Designing a minibinder against elongation factor P

How does a small helical protein grip a surface of beta strands where tyrosines, a leucine and a methionine lie among polar and acidic side chains? Covering the oily groups releases water, but any polar group buried along with them needs a new partner. That is the problem posed by this site on elongation factor P from Myxococcia. Each effect reported here is judged from a predicted interface, so structures and outcomes are computed, not measured.

The target sequence is: MYDTTNFRKGLKIEMDGNLWQIVEFQHVKPGKGGAFVRTRIKNMLTAQVIDRTFRSGDKVGAPDCEEVDATFLYYDGDFHFMNTESYDSFAIPEDVIGTDRNFLVEQTQVQVLMYNQRPVAIELPNFIVADITECLPAVAGNTATGATKPVTVVTGYELQVPLYIKEDDRLKIDTRDGSFVERFKD

The 69-residue binder starts as: QSEEEEELNRVLEKLAKLLAENGGDSKMAENIVKVLASKSFKKMSAKQHARVLKMFLKFIEKRAEKNKQ

This is the structural model for those sequences.
Amino acid sequence: MYDTTNFRKGLKIEMDGNLWQIVEFQHVKPGKGGAFVRTRIKNMLTAQVIDRTFRSGDKVGAPDCEEVDATFLYYDGDFHFMNTESYDSFAIPEDVIGTDRNFLVEQTQVQVLMYNQRPVAIELPNFIVADITECLPAVAGNTATGATKPVTVVTGYELQVPLYIKEDDRLKIDTRDGSFVERFKD
Amino acid sequence: QSEEEEELNRVLEKLAKLLAENGGDSKMAENIVKVLASKSFKKMSAKQHARVLKMFLKFIEKRAEKNKQ
């Protein structure tokens, strides 16, 4: 059990059968009435963000959760990972991964949020390197749409890249917004 | 056979040797077999194969260093 004195940015709490993370909090000591804590909390399973006010001293559950380092291995309808410390493998369903699938290339290092010993979310690295599977030649003048063109990478993700990118290049991609960063060397 | 395939074979030989020398860690060996049998690995290019197997080499080498402690 936690109480409001334990609150910190990033703390995971269990409340009303849900796993929440404290995004922001503020202790308030009014001139009259009891002290309270205003919070903004995120449901870690649905991504819903709400504001919640607690009275100072209110208790919340301390969830059975941890973050583990893992490496993405392969996809076969589920996404399979290996814990990098224990070497145990585990699968995460596609509906938990969601759009993060666009950035899961071989060897991607992630952090996995485990809740009640089950994987419920991943955190991608800020950057990944992906091979191209479809890339149109740079044909200026006929079909030019500006300084960029679409390419598709091995995960099926499509992004805009500079015209100088060729089919045999590898791309460094920012996973936070899906944007092209640079052509990866080596 | 390409130079990429020869590189892959060298990596596989090194991996097999390190696994034998380290007592064939059963969890790591199971993970390697699962990856090699997967549809996604079979669809990979030779370059992607080499990168995946080199990843396993690094994990085995790391484990070997821990076992010396």

Each variant is compared with the parent sequence, the best design up to that point.

On the binder's second helix, Asn31 rests against the target's Met82 and hydrogen-bonds to Ser89 and the backbone of Tyr87. Is N31H a gain-of-affinity replacement? No, predicted affinity falls sharply, and no reliable binding arrangement emerges. A histidine ring probably cannot reproduce the small amide's hydrogen bonds in the same space.

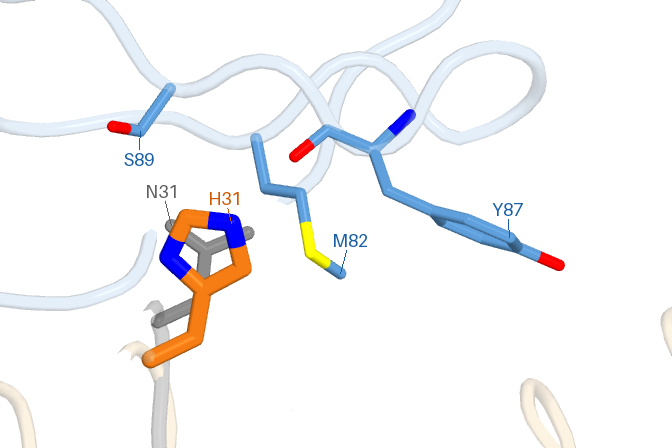
N31H is laid onto the parent's pose, with the old side chain gray, the new one orange, and target Met82, Tyr87 and Ser89 blue. Only one of the repeated predictions is pictured each time, with dashes for its possible hydrogen bonds; the text follows the consensus of the predictions, so the two can differ.

Met55, on the binder's fourth helix, lies against target Thr71 and Gln107. How would you characterise the effect of M55L? Unfavourable: modelled binding suffers, and the binder's placement becomes uncertain. Both side chains are hydrophobic, so shape is the likely difficulty.

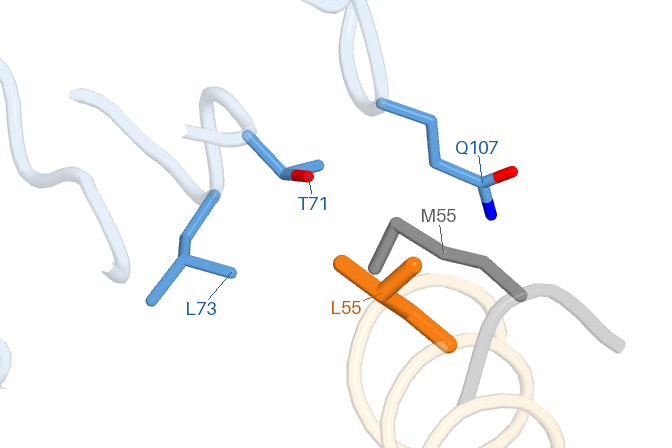
M55L is shown with target Thr71, Leu73 and Gln107.

The binder's Lys27, in helix two, leans on target Tyr87 and Asp88 and forms a salt bridge with the latter. Does K27A compromise binding? Yes, predicted binding is compromised, leaving no dependable pose. Alanine has neither the reach nor the charge of lysine, and this starting arrangement may need both.

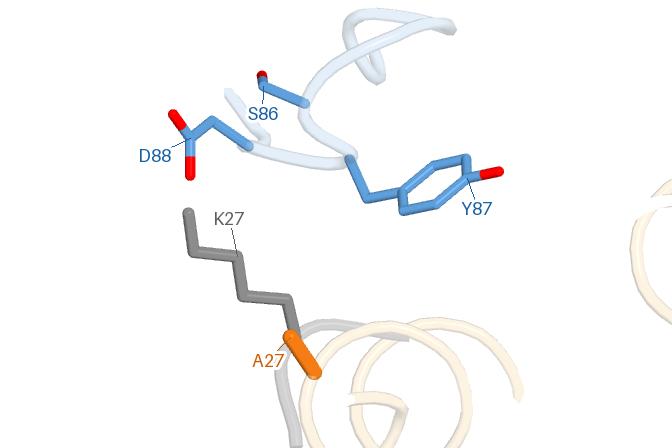
K27A is overlaid on the parent's pose beside target Ser86, Tyr87 and Asp88.

Phe59, in the binder's fourth helix, meets target Met82, Thr84 and Tyr87. What verdict describes the predicted binding consequence of F59W? Decline. The drop is large, and the complex cannot be modelled with confidence. Tryptophan's double ring is probably too bulky here.

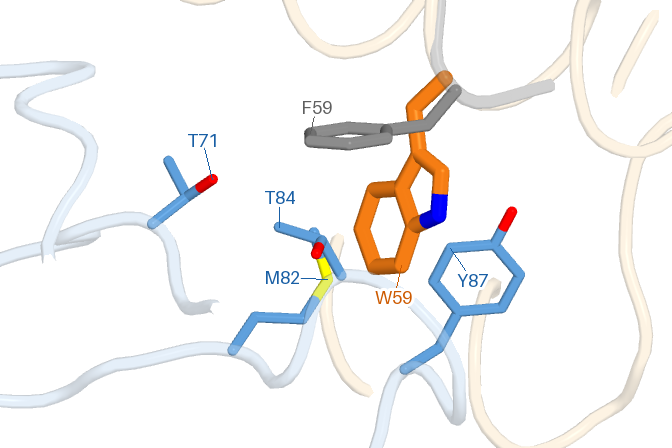
F59W is superimposed on the parent's pose near target Thr71, Met82, Thr84 and Tyr87.

Back on helix two, the binder's Met28 touches target Tyr87. What is your verdict on M28Y: tighter, looser or the same? Much looser, by prediction, with no settled placement. Pairing tyrosines may sound attractive, but a rigid ring with a polar tip may not fit where methionine does.

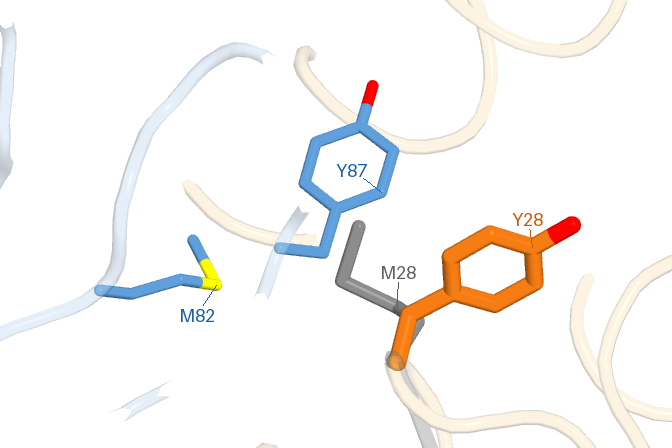
M28Y is placed on the parent's pose next to target Met82 and Tyr87.

The same Met28, still against target Tyr87, can also become leucine. Would you kindly say whether M28L binds more tightly or more loosely than the parent sequence? More tightly, in the prediction, and it is carried forward. Leu28 keeps Tyr87 and adds target Met82, while binder Gln48 gains contact with target Asp131. A compact aliphatic group seems to fill this spot better than methionine or tyrosine.

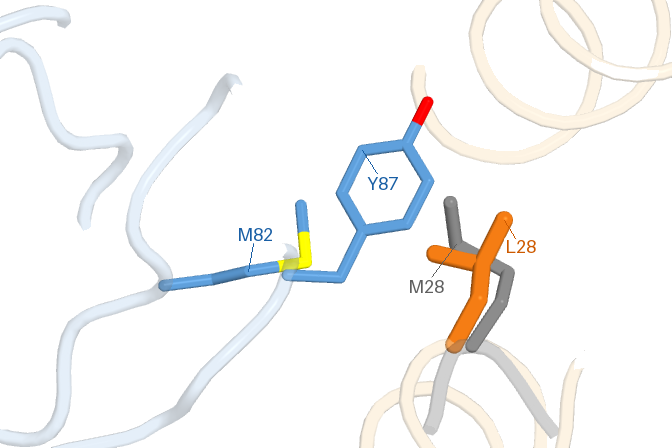
M28L appears with target Met82 and Tyr87.

Glu61, on the binder's fourth helix, makes no lasting contact with the target. Is E61D a gain-of-affinity replacement? Yes, computed affinity improves, and it joins the parent sequence. Asp61 finds no steady partner either. Elsewhere, binder Ser40 gains a hydrogen bond to the backbone of target Tyr75, while binder Gln48 loses one to Asp131 and binder Phe56 leaves Leu73. These contacts do not clearly explain the gain.

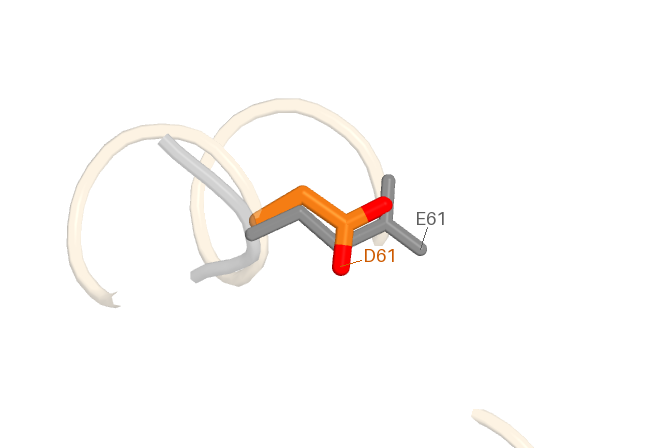
E61D is shown with no target residue near enough to draw.

Binder Lys27 still touches target Tyr87 and pairs with Asp88, while binder Asn31 lies against Leu73 and Met82 with its hydrogen bonds intact. How would you characterise K27F together with N31D? Strongly unfavourable: expected binding suffers badly, and no trustworthy pose remains. Removing a positive charge and adding a negative one near target Asp88 could be repulsive, though the blame cannot be divided between the replacements.

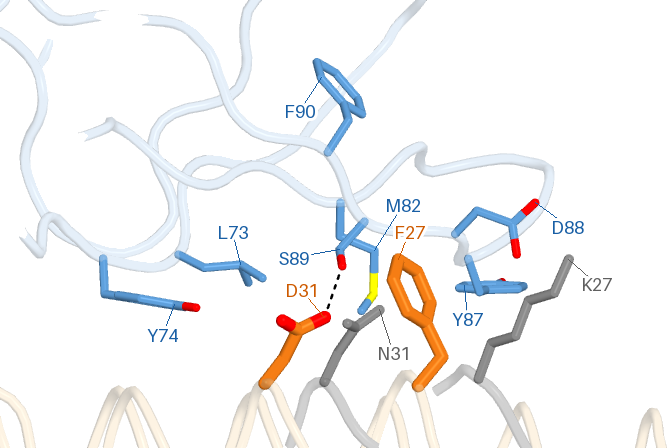
N31D and K27F are shown among target Leu73, Tyr74, Met82, Tyr87, Asp88, Ser89 and Phe90.

Met44, in a binder loop, contacts target Glu106, and binder Phe59 now rests on Met82 and Thr84. Does M44L with F59M compromise binding? It doesn't; it strengthens predicted binding, and both replacements are kept. The binder shifts on the target, bringing Leu44 against Tyr74 and Met59 against Thr71 and Met82. Binder Asn31 gains packing with Tyr87, binder Arg51 with Glu106, and binder Gln48 hydrogen-bonds to the Tyr75 backbone. Lys27 gives up its packing and its salt bridge. A better hydrophobic fit plausibly outweighs that loss, but neither replacement can be credited alone.

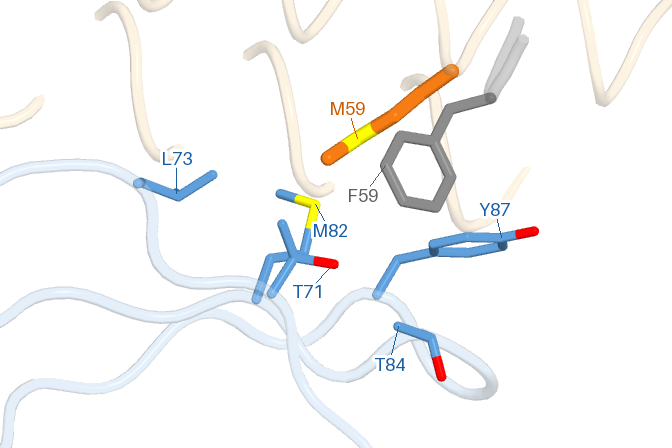
F59M is shown with target Thr71, Leu73, Met82, Thr84 and Tyr87.

The binder's Ile32, in helix two, only grazes target Met82. Its Phe41, in helix three, lies against target Tyr74 and hydrogen-bonds to it through the binder's backbone. Which verdict sums up predicted binding for I32Y with F41V? Decline. It is a steep one, and the docking becomes unreliable. Valine may cover too little of Tyr74, the new tyrosine may crowd its neighbours, or both.

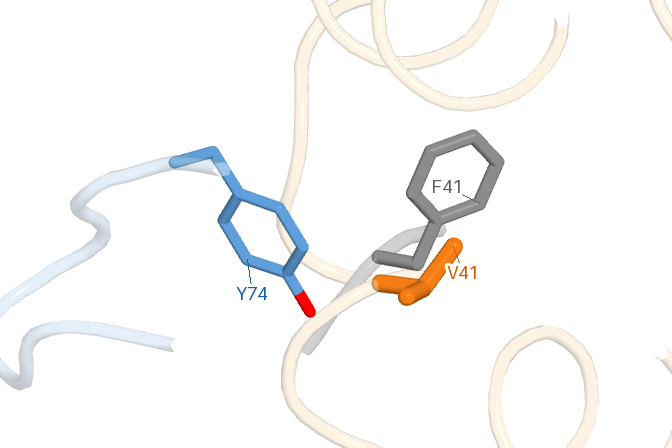
F41V is shown beside target Tyr74.

Binder Lys27 now merely brushes target Ser86 and Tyr87, and binder Lys58, in helix four, just reaches Gln107. Is K27N with K58L tighter, looser or the same? About the same in the model, so the parent sequence stays. Both new residues keep those faint contacts. Position 27 seems to matter less now that its salt bridge is gone.

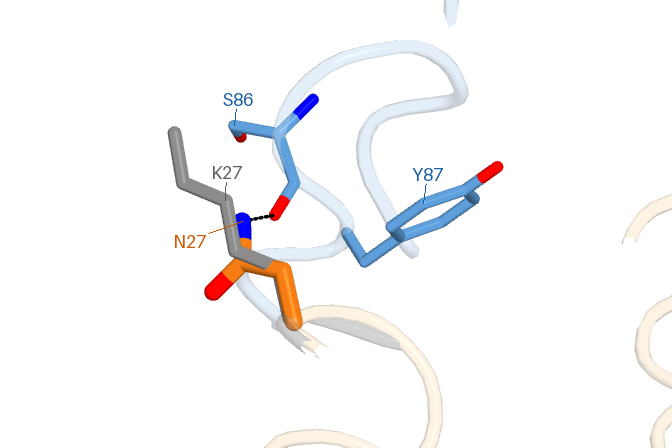
K27N appears beside target Ser86 and Tyr87.

Along the binder's fourth helix, Met55 now sits on target Leu73 and Gln107, while Arg63 skims Tyr87. Could you tell me whether M55I with R63L binds more tightly or more loosely than the parent sequence? More tightly, as computed, and both are carried forward. Ile55 and Leu63 keep the same partners, and binder Lys58 settles against Gln107. Isoleucine branches nearer the backbone than leucine and may fit better, but the pose has changed since M55L, and R63L could also be responsible.

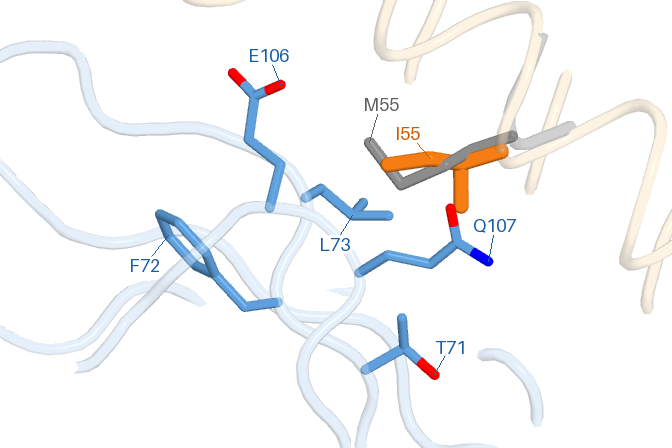
M55I is shown with target Thr71, Phe72, Leu73, Glu106 and Gln107.

Binder Lys27 remains in light contact with target Ser86 and Tyr87, and Ile60, in helix four, has no consistent target partner. Does K27R with I60A gain affinity? No, it reduces predicted affinity. Arg27 adds only a glancing contact with target Glu85, so the interface offers little explanation. Alanine at 60 might support the binder's own fold less well.

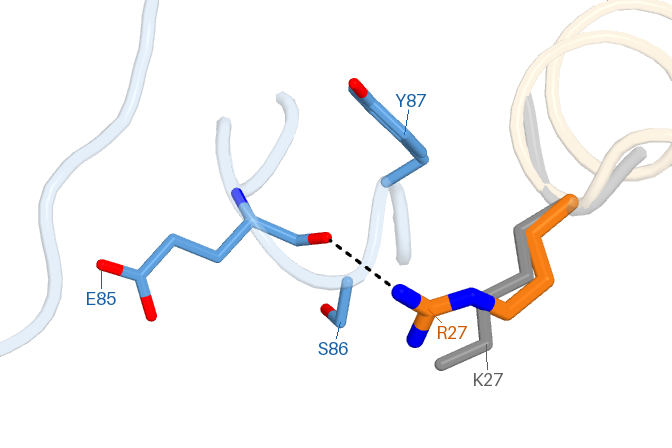
K27R is shown near target Glu85, Ser86 and Tyr87.

The binder's Asn31 now rests on target Tyr87 without its earlier hydrogen bonds. How would you characterise N31W? Very unfavourable: modelled binding deteriorates greatly, and the binder has no convincing placement. Taken with the histidine variant, this suggests that the position has little room for a ring.

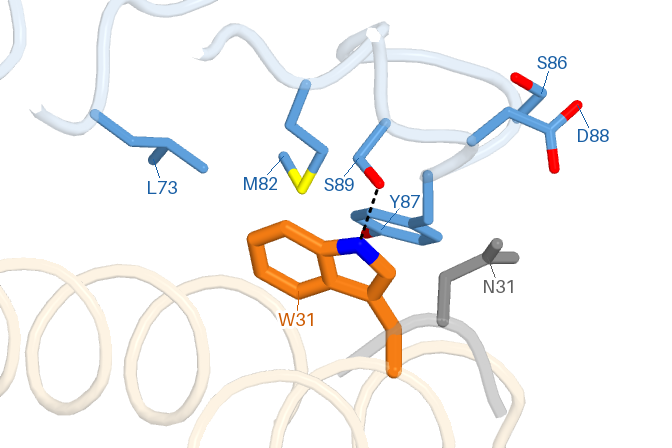
N31W is shown among target Leu73, Met82, Ser86, Tyr87, Asp88 and Ser89.

Consider binder Lys27 again, at the fringe of target Ser86 and Tyr87, along with Lys68, which has no stable target contact at the end of helix four. Does K27R with K68R compromise binding? No, predicted binding is essentially intact, and the parent sequence is retained. Arg27 brushes the same residues and Arg68 stays unengaged. Since arginine appears tolerable at 27, I60A becomes the likelier cause of the earlier loss.

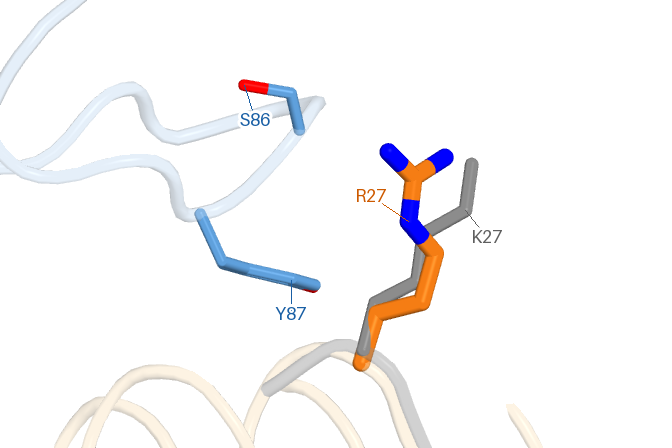
K27R is shown next to target Ser86 and Tyr87.

Two binder loop residues share target Tyr74: Ser38 touches it lightly and Leu44 presses against it. What happens to predicted binding with S38R and L44V? Decline. Yet Arg38 hydrogen-bonds to target Tyr74, His80 and Ser89, Val44 still meets Tyr74, and binder Asn31 regains its bond to the Tyr87 backbone. Binder Lys58, however, loses its packing on Gln107. The new bonds may not repay the cost of taking arginine out of water, or valine may cover the ring less well.

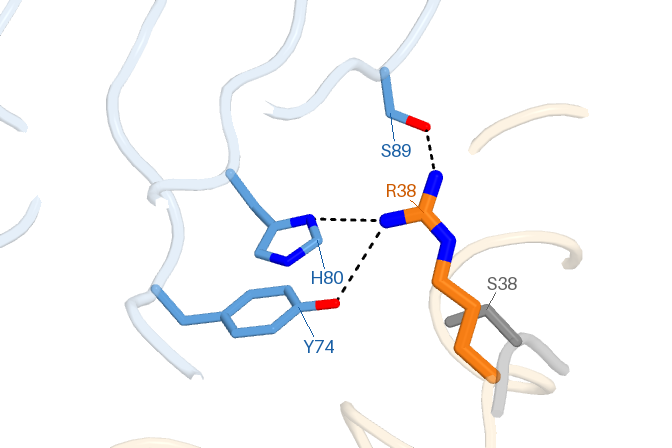
S38R is shown with target Tyr74, His80 and Ser89.

In the parent sequence, Leu44 covers target Tyr74, and Ile55 lies on target Leu73 and Gln107. What is the verdict on L44T with I55Q: tighter, looser or the same? Looser, according to the prediction. Thr44 keeps Tyr74, while Gln55 keeps Gln107 and hydrogen-bonds to target Thr71 and the Phe72 backbone. The backbone of binder Phe41 gains a bond to Tyr74, but Lys58 again slips off Gln107. Both replacements put polar groups where hydrocarbon was, and their bonds may merely substitute for bonds to water.

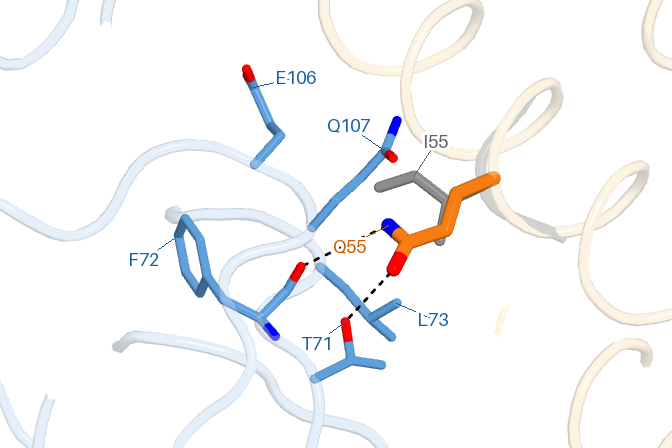
I55Q is shown with target Thr71, Phe72, Leu73, Glu106 and Gln107.

The best design overall carries M28L, M44L, M55I, F59M, E61D and R63L. It is predicted to bind far better than the starting design, with a confidently modelled interface.

Its sequence is: QSEEEEELNRVLEKLAKLLAENGGDSKLAENIVKVLASKSFKKLSAKQHARVLKIFLKMIDKLAEKNKQ

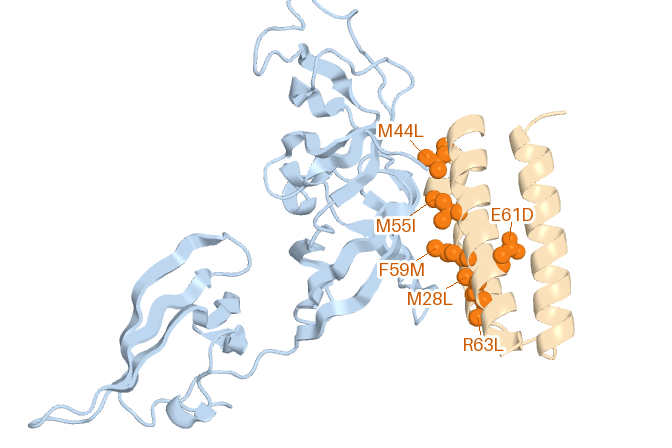
The whole final complex has the target in pale blue, the binder in pale orange, and the side chains that differ from the start as orange spheres.

So what does this target want from a binder? The predictions favour well-fitted hydrophobic cover across its strands. The binder's Phe41, Leu44 and Val52 gather around target Tyr74, while its Ile55, Phe56 and Met59 spread over Thr71, Leu73 and Met82. Target Tyr87 is met by a compact leucine at 28 and a small, neutral asparagine at 31. Polar contacts complete the interface, with binder Arg51 forming a salt bridge to Glu106 and binder Lys58 a hydrogen bond to Gln107.

Medium-sized nonpolar side chains are favoured at 28, 44, 55 and 59, although the gains at the last three come from paired replacements, and leucine at 55 shows that being hydrophobic is not enough. The predictions argue against rings at 28 and 31 and tryptophan at 59 and, less certainly, against smaller residues at 41, 44 and 60 or polar ones at 44 and 55. Lysine at 27 seems valuable only while it pairs with target Asp88, and extra hydrogen bonds are no guarantee of better predicted binding.